The target is the 50S ribosomal protein L7ae from a Bacillota bacterium: MNKLITILGFAQKAGKIASGETATEQVINRKKACLVLVALDASAGTSAKFMELCLKNNIPVFNAGLKLELGNAIGRSPRSCIAFLDNGFARAAIEALKATTEV

The starting binder is a nanobody, numbered sequentially along its chain rather than by an antibody scheme: QVQLQESGGGLVQAGGSLRLSCTVSGRTSSNYWLGWFRQAAGKGREFVAAMKWSDGTAYHTDSVKGRFTISKDSAKNTMYLQMNSLKPEDTAVYYCAHLGGGRSFFQPEFYDNWGQGTQVTVSS

Co-folded model of the target and the binder:
Amino acid sequence: MNKLITILGFAQKAGKIASGETATEQVINRKKACLVLVALDASAGTSAKFMELCLKNNIPVFNAGLKLELGNAIGRSPRSCIAFLDNGFARAAIEALKATTEV
Amino acid sequence: QVQLQESGGGLVQAGGSLRLSCTVSGRTSSNYWLGWFRQAAGKGREFVAAMKWSDGTAYHTDSVKGRFTISKDSAKNTMYLQMNSLKPEDTAVYYCAHLGGGRSFFQPEFYDNWGQGTQVTVSS
Repeated sequence: MNKLITILGFAQKAGKIASGETATEQVINRKKACLVLVALDASAGTSAKFMELCLKNNIPVFNAGLKLELGNAIGRSPRSCIAFLDNGFARAAIEALKATTEV
Repeated sequence: QVQLQESGGGLVQAGGSLRLSCTVSGRTSSNYWLGWFRQAAGKGREFVAAMKWSDGTAYHTDSVKGRFTISKDSAKNTMYLQMNSLKPEDTAVYYCAHLGGGRSFFQPEFYDNWGQGTQVTVSS
């Protein structure tokens, strides 16, 4: 989680984050999203919507972080979903998320 | 380590049905996904359907929606794929796969363990 928070902060400063439901949906449909995070405490409806959108557009999607944590990481109010707009940041985030896997 | 065993494949006429099974054994986390993928001759592994084990939440690729249904029997640690209205283009080796954690469920590169596969052949 600490690595993911750091990566989110850097990506936001670089202008490589879209956040919130409307902006995230737009970048998915425009094929600009490289990775989508859906908050662990997002509503069932929100979670299902973004899982389906990412499936249709073949965009990696992970459940990770609470809405408050995601919002804080990018200097915003709580966010149910966030998109990385850059492959480099997306790869770094994916590696950070894989490190939480049981060995 | 997780072990996966598929069964239920075979030869069937177009329009027919098959039910595939995937039995899970060994160590896994409490929060995992099981997925079905298929591989036609000369092609890569294609996402078919996946289920989050804890609550049964399921997703299907568009080409099988309404025809294939993923389900589970928790007492038997078994996932199923009910395949109805089969078409020749459904012919493939079908694989069961295990995904630990909340990673992307439709991309085969994130799955950590795979079954041996079961052949499904649909004749016209």

The site centres on a target strand, Val61 to Asn63. On one side lie the helix carrying Met51, Glu52, Cys54 and Leu55 and the loop from Asn58 to Pro60. On the other lies the helical stretch from Ile94 to Thr101. The nanobody's CDR3 runs along the strand, while CDR2 Tyr59 and framework Phe47 rest against the Met51 helix. All structures and binding effects here are computed, and only experiments could confirm them.

Phe106→Asn, in CDR3, is predicted to be very damaging. The original ring packs against target Cys54, Leu55, Asn58, Ile59 and Val61, a mostly nonpolar patch. With asparagine the complex cannot be modelled reliably, perhaps because a short amide covers that surface poorly.

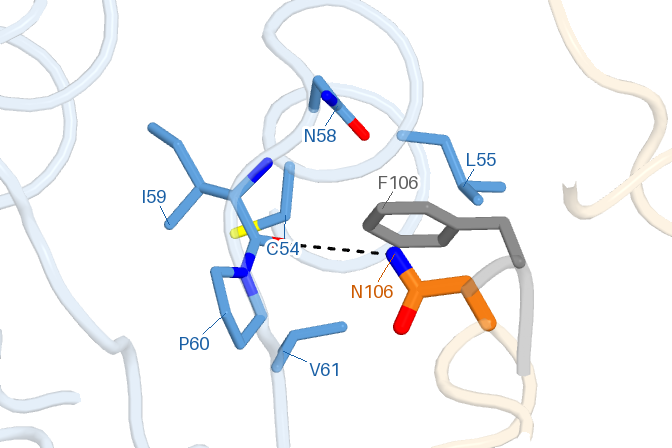
Phe106→Asn beside target Cys54, Leu55 and Asn58 to Val61, with the old side chain gray, the new one orange and the target blue, as in all close-ups. In every panel, a dashed line is a polar contact in that particular model; the description keeps to bonds found in a majority of the models.

Next door, Gln107→Phe is predicted to be strongly harmful. Glutamine lies against target Pro60, and the variant has no dependable binding position. Aromatic rings often stack well on proline, so that contact does not explain the loss.

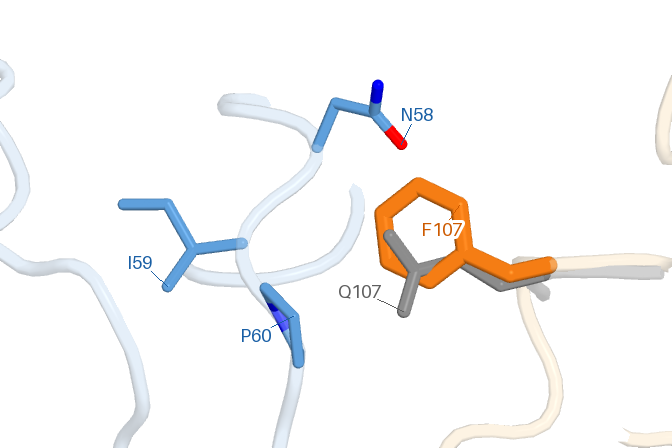
Gln107→Phe, laid onto the parent's pose, near target Asn58, Ile59 and Pro60.

Severe damage is predicted for Phe106→Ser. The docking becomes uncertain, and so small a side chain would probably leave target Cys54, Leu55 and Ile59 uncovered.

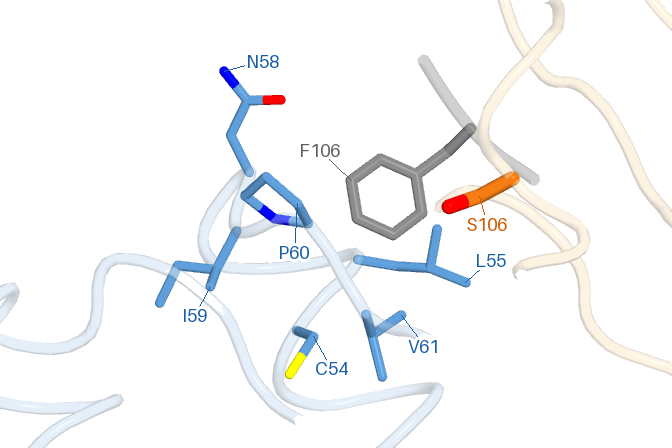
Phe106→Ser beside target Cys54, Leu55, Ile59 and Val61.

Gly102→His and Phe106→Tyr, made together in CDR3, are predicted to be very harmful. In the parent sequence, Gly102 forms a backbone-to-backbone hydrogen bond with target Asn63, and Phe106 covers the nonpolar patch. No clear complex emerges, and the added imidazole and hydroxyl cannot be judged separately.

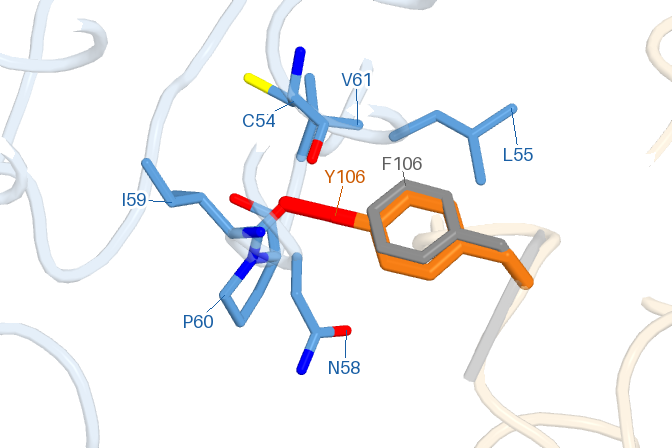
Phe106→Tyr against target Cys54, Leu55, Ile59 and Val61.

Phe106→Leu is predicted to be highly damaging. Leucine is hydrophobic, yet the nanobody loses its well-defined placement. This suggests that the patch around target Leu55 and Ile59 needs the size or flat shape of the ring as well as its nonpolar character.

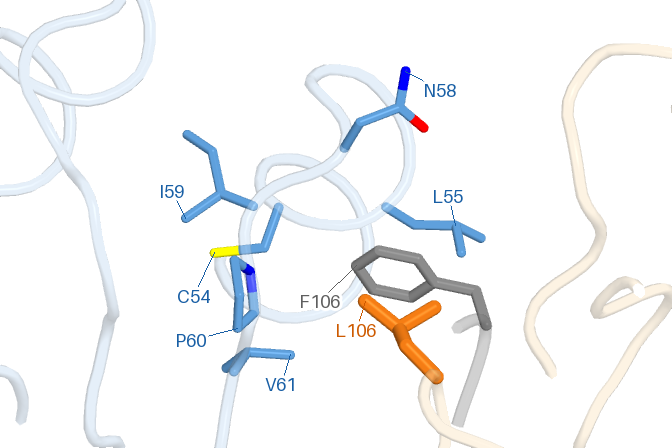
Phe106→Leu facing target Cys54, Leu55, Ile59 and Val61.

Arg103→Gly, in CDR3, is predicted to be helpful. Arginine packs against target Phe62 and hydrogen-bonds to Thr101, whereas glycine only grazes Val61 and Phe62. The loop also resettles. Binder Gly102 trades its bond with Asn63 for a backbone hydrogen bond to Thr101, and Ser104 exchanges its backbone pairing with Val61 for a different hydrogen bond to that backbone. Binder Phe105 gains contact with Val61 as Phe106 loses it. Glycine's flexibility may let the loop sit more comfortably. This variant becomes the parent sequence.

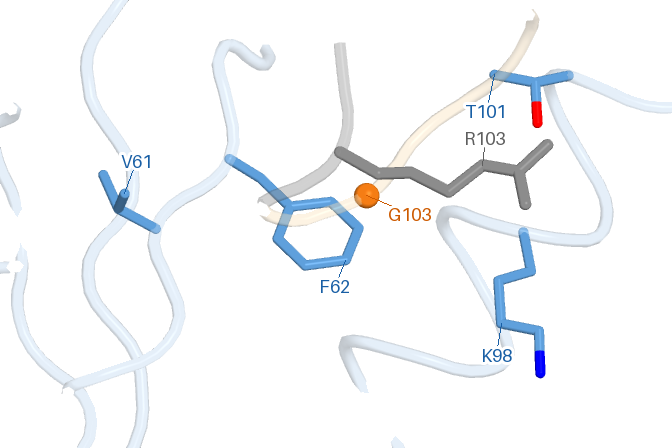
Arg103→Gly near target Val61, Phe62, Lys98 and Thr101.

Combining Gly102→Tyr with Gln107→Phe is predicted to be severely harmful. These replace the residues that meet target Thr101 and Pro60, and the binding mode is left unresolved. Phe107 has already been damaging alone, so this says little about tyrosine.

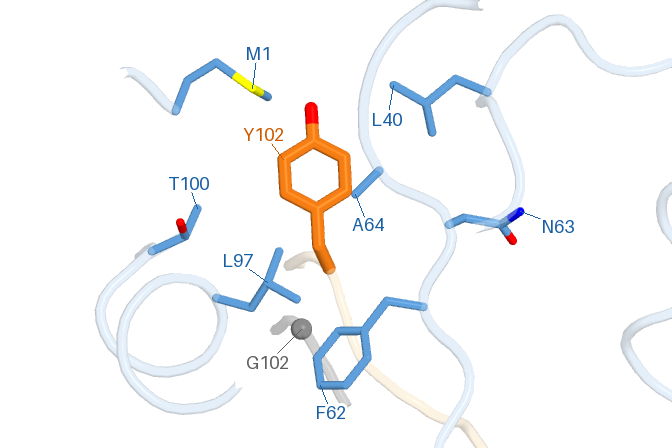
Gly102→Tyr among target Phe62, Asn63, Ala64, Leu97 and Thr100.

Gln107→Phe alone, now on the Gly103 parent, is predicted to be very damaging. Glutamine's contact with target Pro60 gives way to an uncertain complex, so the resettled loop seems no more able to accept this ring.

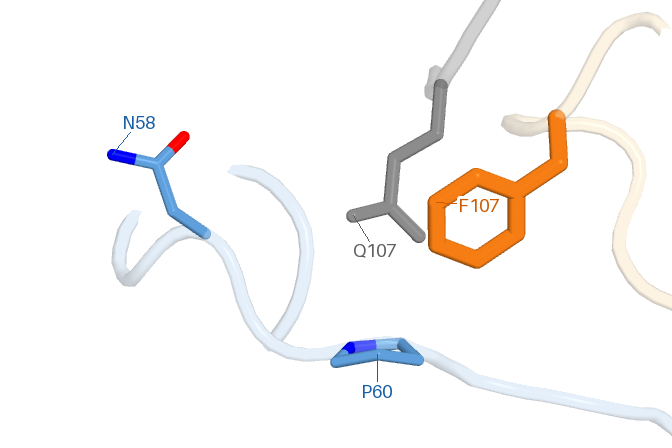
Gln107→Phe next to target Asn58 and Pro60.

For Lys52→Arg in CDR2 together with Gln107→Phe, the prediction is strongly harmful. The parent's lysine brushes target Asn63 and its glutamine rests on Pro60, but the variant finds no convincing placement. Phe107 could account for this by itself.

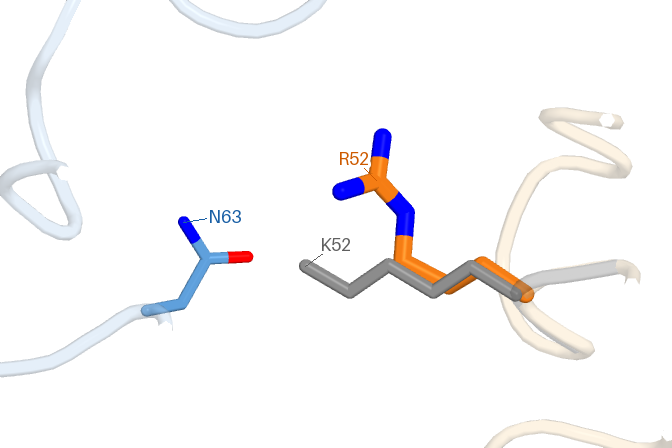
Lys52→Arg, laid onto the parent's pose, near target Asn63.

On its own, Lys52→Arg is predicted to be harmless, with essentially no change. Arginine turns lysine's glancing contact with target Asn63 into a hydrogen bond. Such a bond may gain little over those both groups could make with water. The parent keeps lysine.

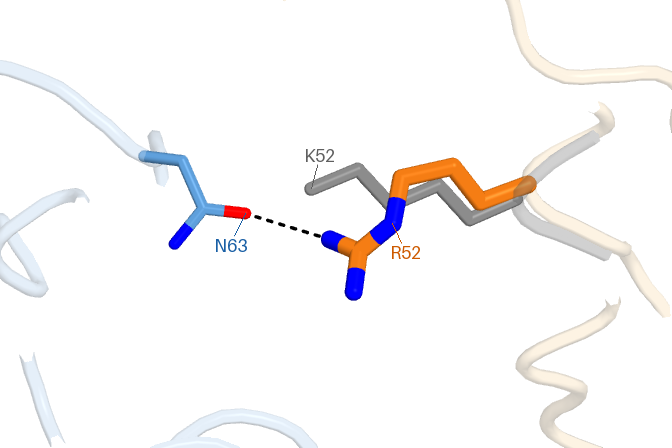
Lys52→Arg alongside target Asn63.

Ser104→Trp, in CDR3, is predicted to do great harm. Serine sits against target Pro60 and hydrogen-bonds to the Val61 backbone. Tryptophan yields no trustworthy complex, plausibly because it removes the hydroxyl and forces a large ring into a close approach to the strand.

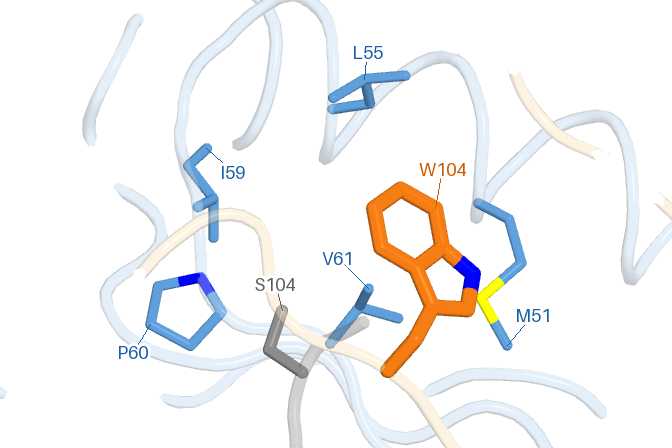
Ser104→Trp, laid onto the parent's pose, near target Met51, Leu55, Pro60 and Val61.

Phe106→Gln is predicted to be badly damaging. In this parent the ring touches target Cys54, Leu55, Asn58 and Ile59, and without it the arrangement is again indeterminate. A longer amide appears to replace the flat nonpolar surface no better than asparagine.

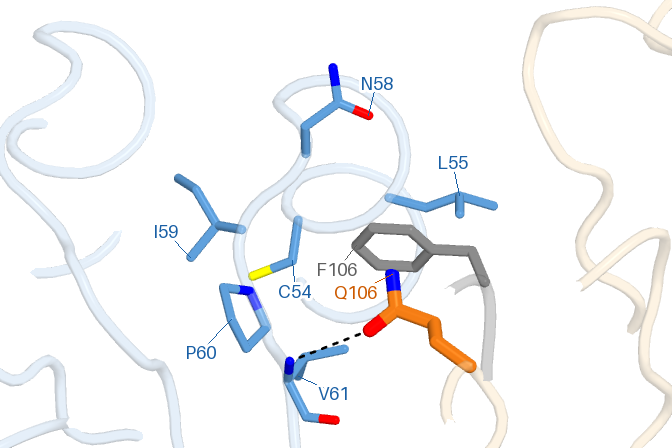
Phe106→Gln beside target Cys54, Leu55, Asn58 and Ile59.

A strongly harmful effect is predicted for Phe105→Trp in CDR3. Phenylalanine nestles among target Met51, Leu55 and Val61, between helix and strand. The variant cannot be placed with confidence, and the double ring may be too wide for that space.

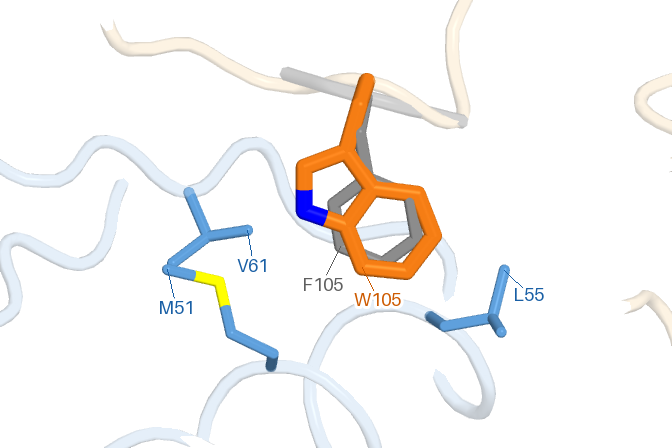
Phe105→Trp among target Met51, Leu55 and Val61.

Phe106→Lys with Gln107→Phe is predicted to be very harmful. The residues covering target Leu55, Ile59 and Pro60 both change, and no reliable complex results. A charge should suit the nonpolar patch poorly, but Phe107 prevents us from assigning the loss to lysine.

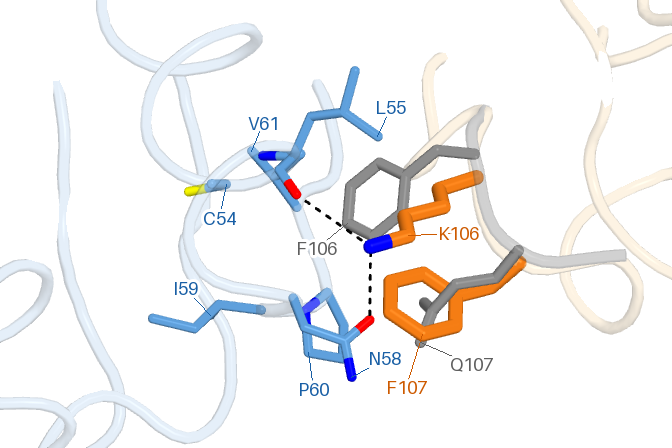
Phe106→Lys and Gln107→Phe near target Cys54, Leu55 and Asn58 to Val61.

Lys52→Arg with Gly102→Tyr is predicted to be highly advantageous. Arginine again hydrogen-bonds to target Asn63. Where glycine offered a backbone bond to Thr101, tyrosine packs against target Phe62, Asn63, Ala64, Leu97, Thr100 and Val103, and binder Ser104 gains contact with Phe62. Since Arg52 alone changes little, the gain probably comes from the ring filling space between the strand and the C-terminal helix, though it may depend on having arginine alongside. Both substitutions enter the parent sequence.

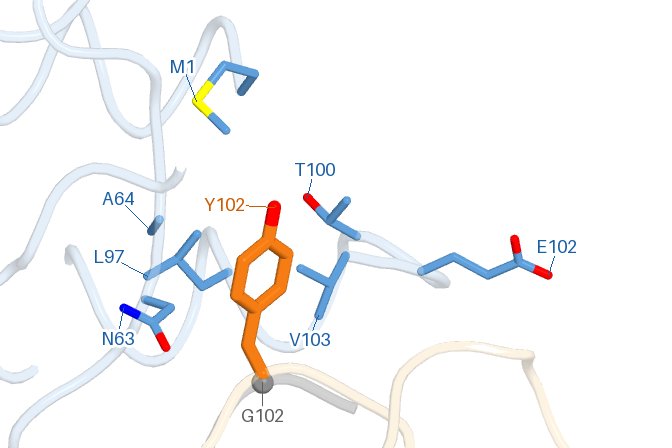
Gly102→Tyr among target Asn63, Ala64, Leu97, Thr100 and Val103.

Tyr102→Phe plus Gly103→Ala is predicted to be strongly damaging. The new ring touches target Leu40 and Asn63, giving up most of tyrosine's contacts, including Leu97 and Thr100. Alanine packs on Phe62, which glycine only skimmed. Binder Ser104 regains backbone pairing with Val61 but leaves Phe62, and Arg52 loses its bond to Asn63. The missing hydroxyl, a stiffer backbone or both could be shifting the loop.

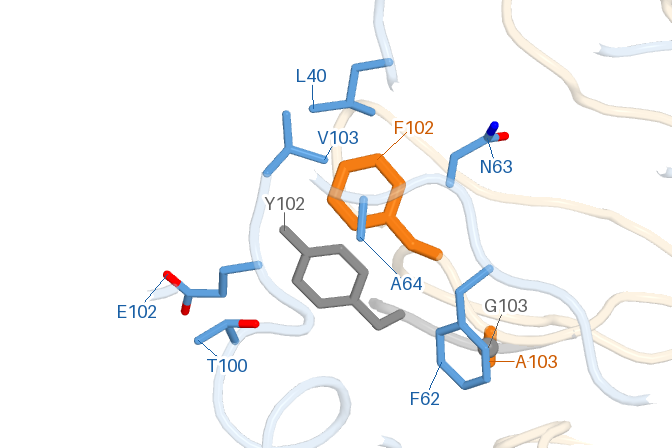
Tyr102→Phe and Gly103→Ala near target Leu40, Phe62, Asn63, Ala64 and Thr100.

Phe105→Tyr is predicted to be advantageous. The ring stays against target Met51 and Val61, loses Leu55 and adds a hydrogen bond to the Met51 backbone. Elsewhere, binder Tyr59 gains contact with target Ala48, while a salt bridge from binder Lys65 to target Glu52 disappears. Unlike tryptophan, tyrosine keeps the single ring, and its hydroxyl seems to anchor it to the helix. The substitution is carried forward.

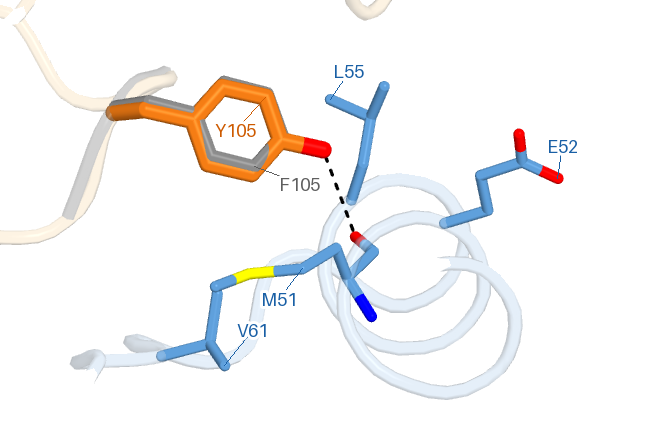
Phe105→Tyr beside target Met51, Glu52, Leu55 and Val61.

In CDR2, Tyr59→Leu is predicted to be harmful. Tyrosine spans target Ala48, Met51 and Glu52, whereas leucine no longer reaches Ala48. The Lys65 salt bridge returns and binder Trp33 gains a hydrogen bond to target Asn63, but these apparently do not make up for the ring's broader cover of the helix. Tyrosine stays.

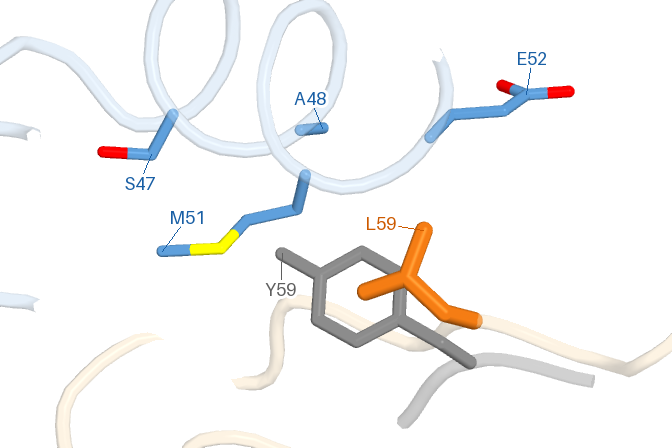
Tyr59→Leu along target Ser47, Ala48, Met51 and Glu52.

The best design carries Lys52→Arg, Gly102→Tyr, Arg103→Gly and Phe105→Tyr, has a confidently modelled interface, and is predicted to bind far better than the start: QVQLQESGGGLVQAGGSLRLSCTVSGRTSSNYWLGWFRQAAGKGREFVAAMRWSDGTAYHTDSVKGRFTISKDSAKNTMYLQMNSLKPEDTAVYYCAHLGGYGSYFQPEFYDNWGQGTQVTVSS

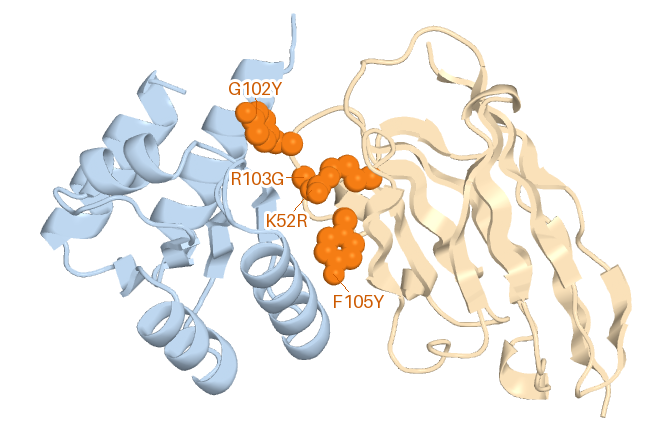
The final complex, with the target pale blue, the binder pale orange and the side chains that differ from the start shown as orange spheres.

For this target, the predictions favor a CDR3 that lies close along the Val61 to Asn63 strand and sets aromatic rings on either side. At binder position 102 they favor tyrosine, reaching target Leu97 and Thr100, followed by glycine at 103 and a small serine at 104 bonding to the Val61 backbone. They favor tyrosine at 105, bonding to the Met51 backbone, phenylalanine at 106 over Cys54, Leu55 and Ile59, and glutamine at 107 beside Pro60.

In CDR2, Tyr59 is preferred to leucine on the Met51 helix, and Arg52 supplies a bond to target Asn63 with no clear benefit alone. Binder Phe47 and Phe110 also cover nonpolar target residues, but neither was varied. The predictions argue against polar or smaller side chains at 106, tryptophan at 104 or 105, phenylalanine at 107, and pairing Phe102 with Ala103.